# Exploring a minibinder, mutation by mutation

The target is a 4-vinyl reductase 4VR domain-containing protein from Planctomycetota.

Target sequence: MFRPFEASSSKVEVDGRTVVAVLGGMMIRGVGLELLRKEGIVEPNGARWYNMQAWLNVFKRISERLGPDTLYSIGYRIPSAAAFPEEAMRDVASALQSIDIAYHNAHRNGEIGCYEYSEQQPGIYCVRCDNPYPCDFDLGIISALVDRFKGSTQYSVSHVAGPCRKRGGDECRYHVMRLPK

Starting binder sequence: DELAQMKRLYAFVNENYQIAERRRDRGESDEDDEREYRHLGELLPMLLAMIQEYLRRHHHHHQ

Here is the predicted structure of the unmutated complex.
């Protein structure tokens, strides 16, 4: 279980490629650079690793100052800008499974939680997020992958009611449901 | 078959709609819970209409 915006230890790091990708996708780059500098991240570089707590503090500042729509937008751009296992991503289901893989590839030196995929029944998928990142960011990631791989099929993507990290819950759940034509 | 899949989806959506509704009725609902409740509440009549249209078309096809 993870508290929102809190790394499991001071040793955990995030890949600089992820930091650069988030910054590069922001519509308000100057604000992003300022928030990074306040956490000691100057001139973000894809060849470096950064302290995860500092990175999560940036997300906390974004959440507080810019709000949930900005978090969603950042998350929505991650799959096109970050290193995902493109060769394994063939459809909505395999794309959703790739999130946890990309997540673990982007972090090191400690526990970071999960984006756990499961299939509830044919065409109905769940992503269980037990990690310190914000819900709206996760929803953006999931939505982008669905949009990329859905083709002509329509899908419903939503944050499941009930336990939620915003309310002190242990996790958030997201349903991805294939709709009839 | 396609009809069975639509019925199973309807049941799944309805179950989750009722969960969200109970949370709202207990005063435990936040903005995300309300968004889910509204979203599923819009899906249910749409799914029902799709099921009804499927039955209408396949009645014509089997005559």
């Amino acid at each position: 279980m993870f508290r929102p915006f809190e790394a499991s230890s001071s040793k955990v790091e995030v890949d600089g490629r992820t930091v650069v990708a988030v910054l590069g996708g922001m519509m308000i780059r100057g604000v992003g650079l300022e928030l990074l500098r306040k956490e000691g991240i100057v001139e973000p570089n894809g060849a470096r690793w950064y302290n995860m707590q500092a990175w999560l503090n940036v997300f906390k500042r974004i959440s507080e100052r810019l709000g949930p729509d900005t978090l969603y937008s950042i998350g929505y751009r991650i799959p096109s800008a970050a290193a995902f296992p493109e060769e394994a991503m063939r459809d909505v289901a395999s794309a959703l499974q790739s999130i946890d893989i990309a997540y673990h590839n982007a972090h090191r030196n400690g526990e970071i939680g999960c984006y756990e995929y499961s299939e509830q029944q044919p065409g109905i998928y769940c992503v269980r997020c037990d990690n310190p990142y914000p819900c709206d960011f996760d929803l953006g990631i999931i939505s982008a992958l669905v949009d990329r791989f859905k083709g002509s099929t329509q899908y419903s993507v939503s944050h499941v009611a009930g336990p939620c990290r915003k309310r002190g819950g242990d996790e958030c759940r997201y349903h991805v449901m294939r709709l009839p034509k | 078959d396609e009809l069975a899949q639509m019925k199973r989806l309807y049941a799944f959506v309805n179950e989750n709609y009722q969960i969200a509704e109970r949370r709202r009725d207990r005063g435990e609902s936040d903005e995300d819970d309300e968004r889910e409740y509204r979203h599923l509440g819009e899906l249910l009549p749409m799914l029902l209409a799709m099921i009804q249209e499927y039955l209408r078309r396949h009645h014509h096809h089997h005559q």

However plausible they look, the structures and binding effects described here are all computed, not measured.

## Design 1: M6H and L43N

Would M6H with L43N be a step backward from the starting binder, our first template? Yes, predicted binding worsens greatly, and the template is kept.

In the template, M6 in helix 1 rests against target P180, and L43 in helix 2 against target L179. The variant cannot be placed reliably on the target. Polar side chains probably suit this nonpolar patch poorly, but the design does not separate the two mutations.

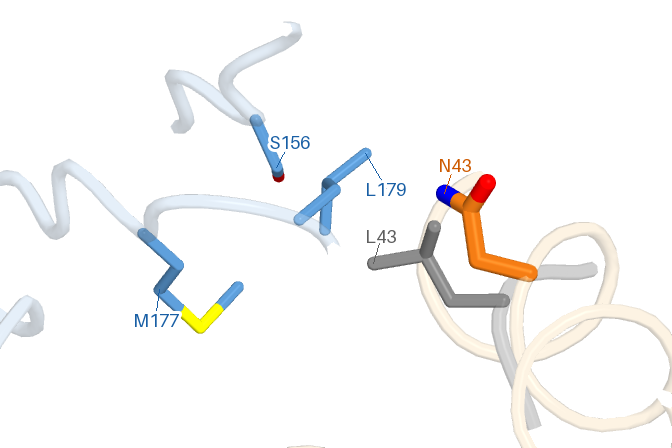
L43N laid onto the template's pose, with the old side chain in gray, the new one in orange and target S156, M177 and L179 in blue. Only one of the repeated predictions is pictured each time, with dashes for its possible hydrogen bonds; the text counts only contacts that most of the models share.

## Design 2: L43H

Is it true that the L43H variant binds more poorly than the template? Yes, it is predicted to bind far more poorly, so the template stays.

Histidine still meets target L179 and adds packing and a hydrogen bond with target S156. The extra contacts do not account for the loss. One inference is that leucine's nonpolar fit is worth more here than a hydrogen bond.

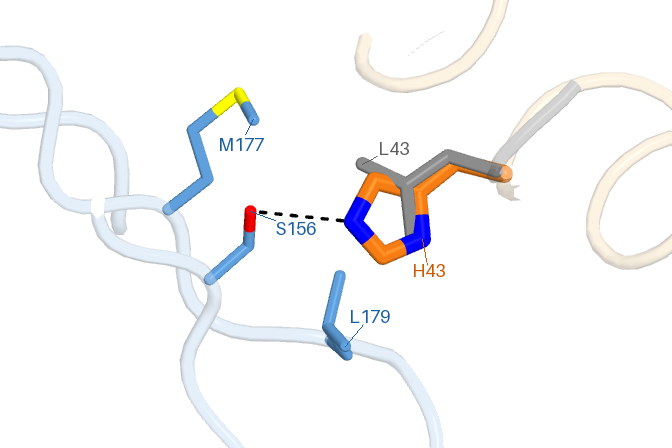
L43H beside target S156, M177 and L179.

## Design 3: L9F

True or false: would the L9F variant outperform the template? False, it is predicted to underperform by a wide margin, and L9 is retained.

From helix 1, the binder's L9 nestles among target I124, M177, L179 and P180. With phenylalanine, no trustworthy bound arrangement emerges. The rigid ring may be too bulky for the space that leucine fills.

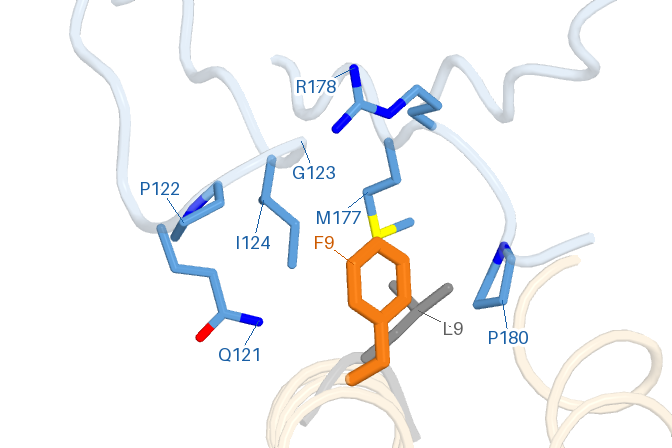
L9F with nearby target residues, including I124, M177 and P180.

## Design 4: R23Y

Would R23Y be a step backward for this binder? No, it is a step forward in predicted binding, and this design becomes the template.

The binder's R23, in helix 1, lies against target A161 and G162, with its positive charge close to that of target R167. Tyrosine keeps the contact with target G162 and carries no charge. Relief of that repulsion is a likely source of the gain.

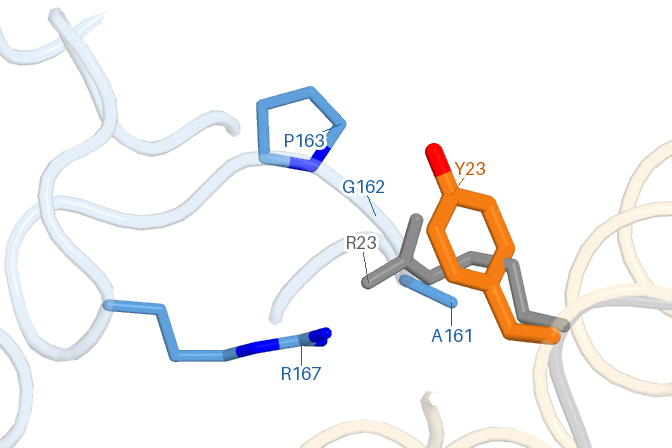
R23Y beside target A161, G162, P163 and R167.

## Design 5: N16G and E36F

Is it true, as a colleague thinks, that N16G with E36F binds more poorly than the template? Yes, the prediction is much poorer, and neither mutation is kept.

The binder's N16, in helix 1, only grazes target V160 and H175. Its E36, in helix 2, hydrogen-bonds to target S158 and rests on A161. The double mutant has no dependable modelled position. Glycine may destabilize the helix, and phenylalanine cannot make the hydrogen bond, but their effects are not separable here.

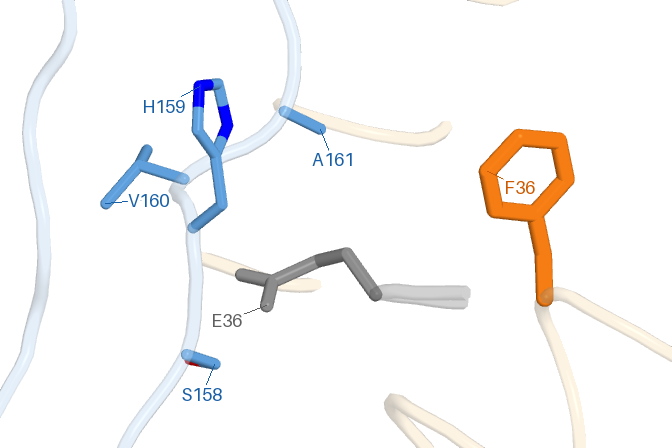
E36F laid onto the template's pose, near target S158, H159, V160 and A161.

## Design 6: L43Y

True or false: would the L43Y variant bind better than the template? False, it is expected to bind far worse, and the template is unchanged.

Where leucine sits against target L179, tyrosine leaves the binder without a convincing placement. Together with the histidine and asparagine results, this suggests that the site prefers an aliphatic side chain to a polar or aromatic one.

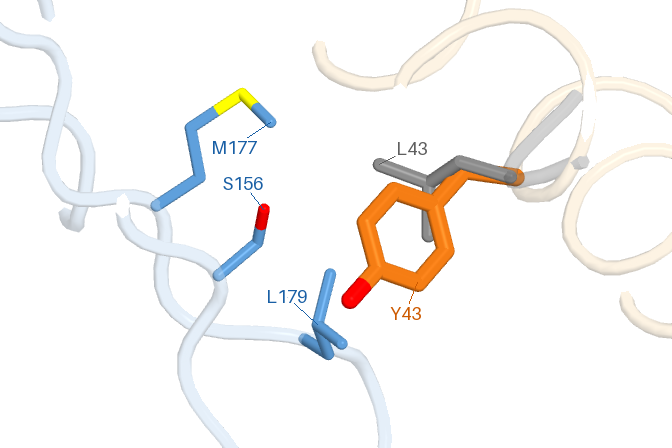
L43Y near target S156, M177 and L179.

## Design 7: Q5Y

Would Q5Y set this binder back? No, predicted binding improves, and Q5Y joins R23Y in the template.

The binder's Q5, early in helix 1, merely brushes target R178. Tyrosine lies against target G123, I124 and R178 and hydrogen-bonds to the backbone of G123 and R178. A broad ring with a polar tip appears well suited to this surface. Binder R8 also gains contact with target Q121, while binder E28 loses its backbone hydrogen bond to target R167 and binder D32 leaves target H159.

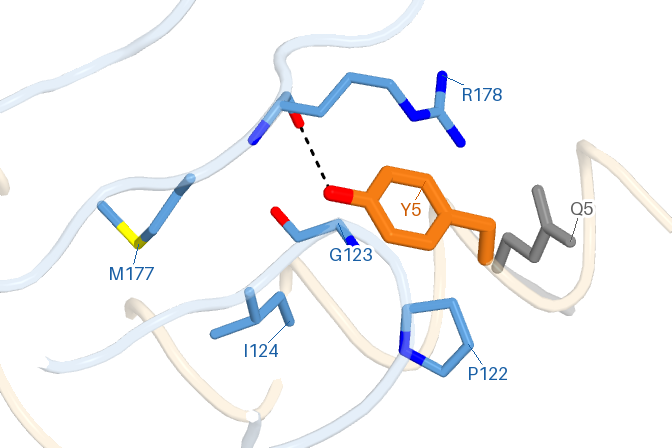
Q5Y beside target P122, G123, I124, M177 and R178.

## Design 8: N16Q and E36M

Is it true that N16Q with E36M binds less well than the template? Yes, modelled binding is weaker, and both mutations are dropped.

The binder's Q16 settles against target H175. Its M36 meets target V160 and A161 but gives up the hydrogen bond to S158. Elsewhere, binder Y23 reaches target P163, and binder D33 loses its hydrogen bond to the backbone of target G162. The added packing may not repay the lost bonds, though neither mutation can be blamed alone.

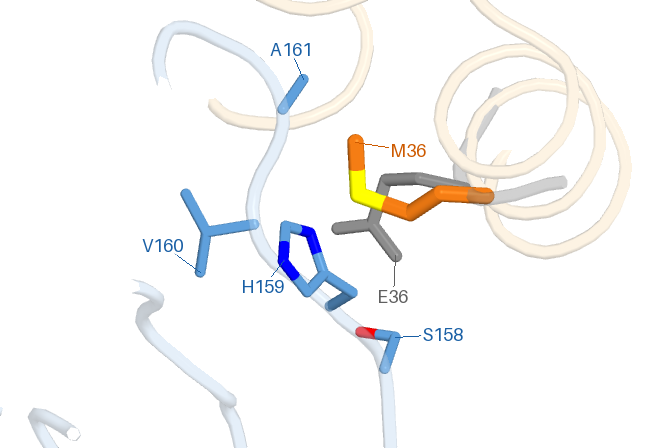
E36M beside target S158, H159, V160 and A161.

## Design 9: E36H

True or false: would the E36H variant outperform the template? False, the two roughly tie in predicted binding, so E36 stays.

Histidine loses glutamate's hydrogen bond to target S158. It instead lies along target H159, V160 and A161 and hydrogen-bonds to the A161 backbone. The new interactions seem to compensate for the old one.

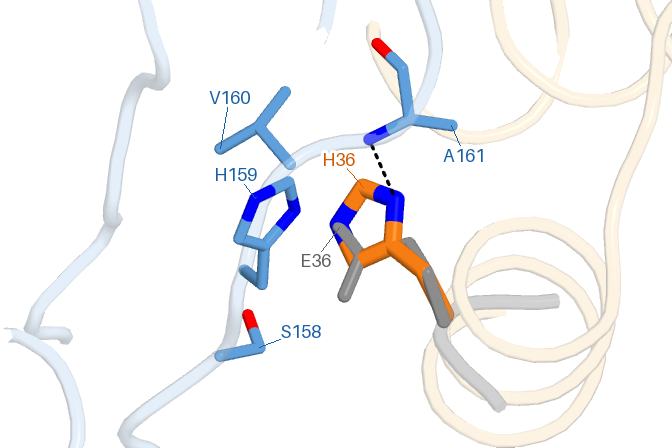
E36H beside target S158, H159, V160 and A161.

## Design 10: D33I

Would D33I be a step backward for this binder? Yes, predicted binding falls sharply, and the template keeps D33.

This aspartate in helix 2 rests on target A161, hydrogen-bonds to the G162 backbone and forms a salt bridge with R167. Isoleucine can supply neither polar interaction, and the variant finds no reliable bound position. Aspartate probably anchors the binder to this target loop.

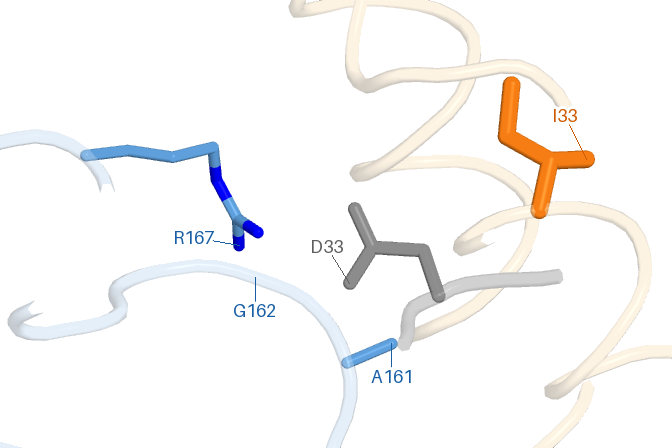
D33I laid onto the template's pose, near target A161, G162 and R167.

## Design 11: R8E

Is it true, as a colleague suspects, that the R8E variant binds more poorly than the template? No, predicted binding is comparable, and the template stays as it is.

At this helix 1 position, arginine and glutamate both lean on target Q121. That partner is uncharged, which may be why reversing the charge matters so little.

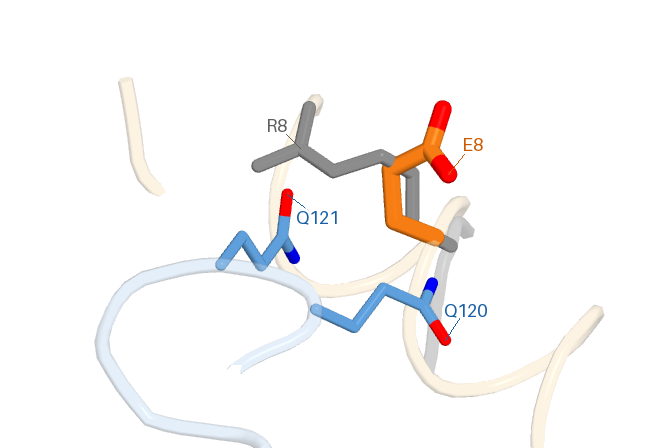
R8E beside target Q120 and Q121.

## Design 12: F12M

True or false: would the F12M variant beat the template? False, it is predicted to underperform, so F12 remains.

The binder's F12, in helix 1, covers target Q120, I124, H175 and M177, and methionine reaches the same residues. Binder N16 gains a hydrogen bond to target H175, and the binder's E28 backbone gains one to target R167. Target A161 picks up binder I19 but loses binder E36. These contacts do not clearly explain the decline, although a flat, rigid ring may fit the target's strands better than a flexible chain.

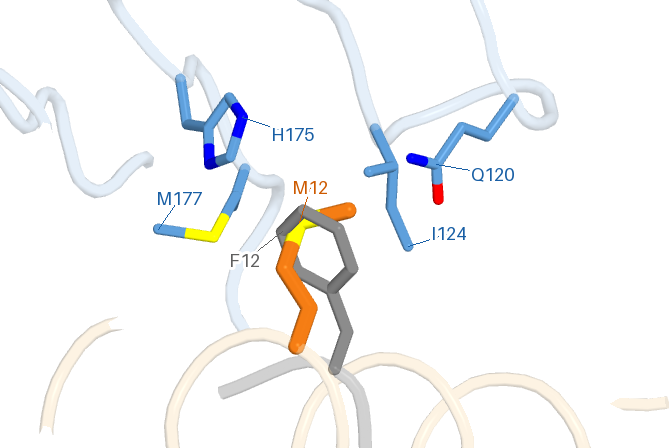
F12M beside target Q120, I124, H175 and M177.

## Design 13: L9V

Would L9V set this binder back? Yes, computed binding worsens, and the mutation is not kept.

The template's L9 fits against target I124, M177 and P180, whereas the shorter valine only skims I124 and R178. Binder Y5 gains contact with target P180, apparently without making up the loss. Since phenylalanine also fares poorly, this site seems to favor leucine's particular size and shape.

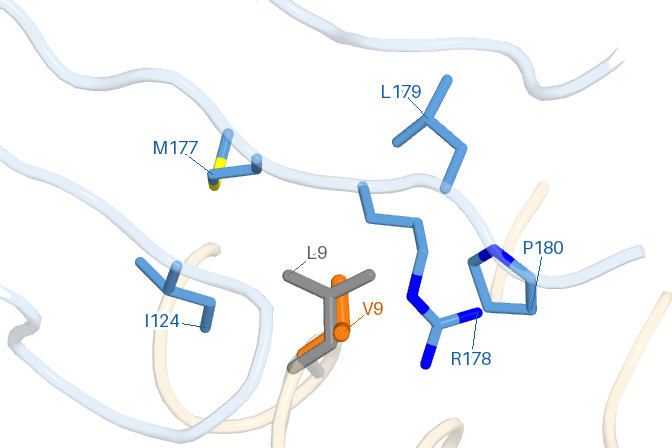
L9V near target I124, M177, R178, L179 and P180.

## Design 14: L40F

Is it true that the L40F variant binds more poorly than the template? Yes, it is predicted to bind more weakly, and L40 stays.

The binder's L40, in helix 2, hardly reaches target M177, while phenylalanine presses against it. Binder D32 gains contact with target H159. Binder E36 trades its hydrogen bond to target S158 for one to the A161 backbone, plus contact with V160. The contacts give no clear reason for the loss, though the larger ring may disturb how the helix sits.

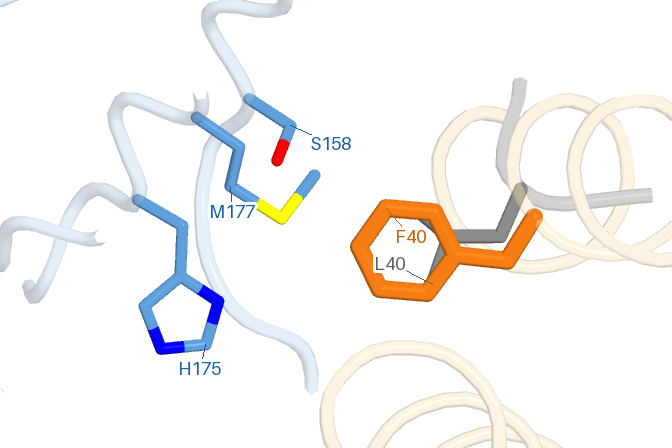
L40F near target S158, H175 and M177.

## Design 15: D30S and M50K

True or false: would D30S with M50K outperform the template? True, the pair is predicted to bind better, and both mutations enter the template.

In the binder's loop, S30 stays against target R167 and replaces aspartate's salt bridge with a hydrogen bond. In helix 2, K50 keeps methionine's contact with target P180, and also lies against K181 and hydrogen-bonds to its backbone. Lysine plausibly fits because it combines a nonpolar stem with a hydrogen-bonding tip. Binder L9 loses contact with target P180. Neither mutation is tested alone, so the credit belongs to the pair.

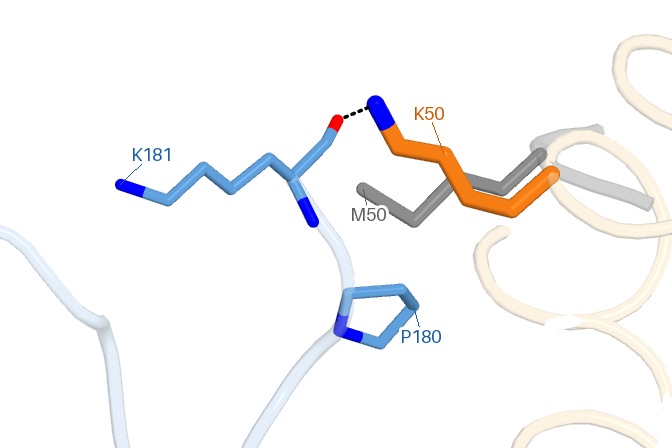
M50K beside target P180 and K181.

## Design 16: M46V

Would M46V be a step backward for this binder? No, the prediction is more like standing still, and the template keeps M46.

This methionine in helix 2 touches target L179, while valine makes no lasting contact with the target. The contact appears dispensable, perhaps because binder L43 also covers target L179.

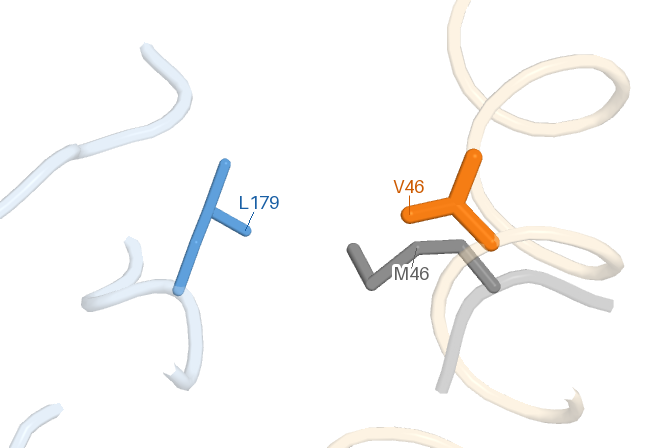
M46V near target L179.

## Design 17: Y5D and H39S

Is it true, as a colleague thinks, that Y5D with H39S binds more poorly than the template? Yes, predicted binding is weaker, and neither mutation is carried forward.

The binder's D5 loses tyrosine's packing against target Q121, G123, I124 and R178, along with its backbone hydrogen bonds. In helix 2, S39 only grazes target S156, to which H39 hydrogen-bonds.

Binder E2 also loses a salt bridge with target R178, and binder R8 and V13 part from target Q121 and M177, respectively. Binder L9 gains contact with target L179, and binder E36 gains packing and a backbone hydrogen bond at target V160. Losing tyrosine probably matters, given design 7, but H39S may contribute too.

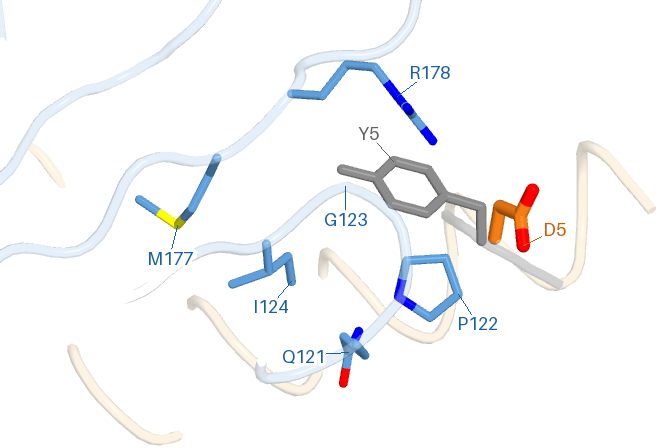
Y5D with nearby target residues, including Q121, G123, I124 and R178.

## Design 18: E36Y

True or false: would the E36Y variant outperform the template? False, the two are predicted to be about level, so E36 is retained.

Tyrosine stretches along target S158, H159, V160 and A161, and hydrogen-bonds to H175 in place of S158. As with histidine, broader packing and a different hydrogen bond appear to make an even trade. This tolerance of rings suggests that N16G contributes to the loss in design 5, without proving it.

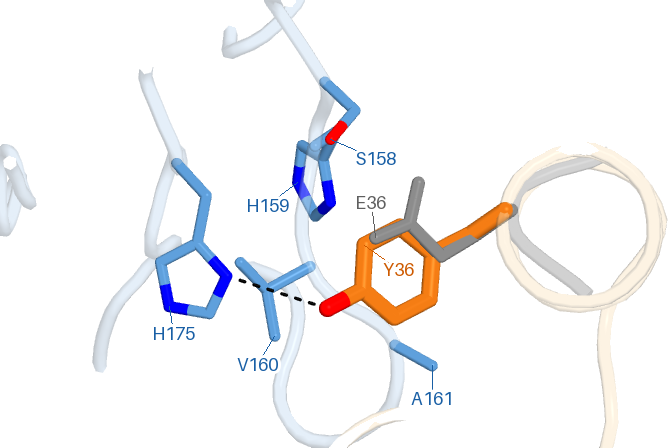
E36Y beside target S158, H159, V160, A161 and H175.

## The resulting binder

The best binder by prediction is design 15, which carries Q5Y, R23Y, D30S and M50K. It is expected to bind far better than the starting design, and its interface is modelled with confidence.

Final binder sequence: DELAYMKRLYAFVNENYQIAERYRDRGESSEDDEREYRHLGELLPMLLAKIQEYLRRHHHHHQ

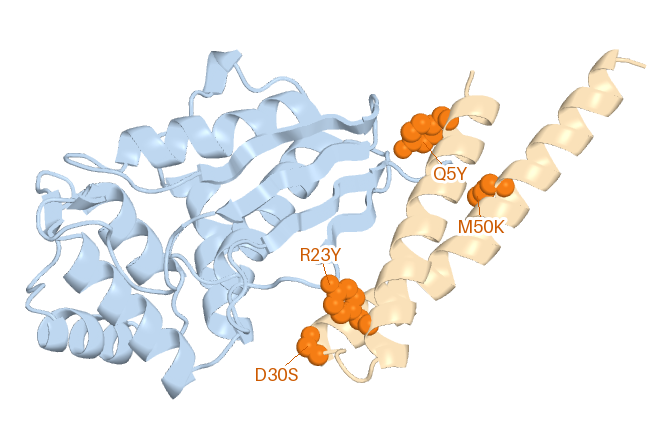
The whole final complex, with the target in pale blue, the binder in pale orange and the side chains that differ from the start as orange spheres.

## What this target wants from a binder

The predictions favor a closely fitted nonpolar core over target I124, M177, L179 and P180. On the binder, that means leucine at positions 9 and 43 and phenylalanine at 12. Binder M6, V13 and L47 add packing, though their individual roles are untested.

Around that core, the predictions favor side chains that combine packing with hydrogen bonds to the target's backbone. Tyrosine at binder position 5 does this at target G123 and R178. Aspartate at 33 does it at target A161 and G162, while also pairing with R167. Nearby, neutral tyrosine at binder position 23 is preferred to arginine. Serine at 30 and lysine at 50 are favored as a pair.

Other binder positions allow more freedom. Position 36 accepts glutamate, histidine or tyrosine, each of which finds a hydrogen bond. Position 8 accepts arginine or glutamate, and position 46 methionine or valine.

The predictions argue against polar or aromatic side chains at binder position 43, a bulkier or shorter one at 9, methionine at 12, phenylalanine at 40, a nonpolar replacement at 33, and positive charge close to target R167. Both designs that change binder N16 also lose ground, although each carries a second mutation. Throughout, added contacts alone are no guarantee of better predicted binding: shape and chemistry must also suit the site.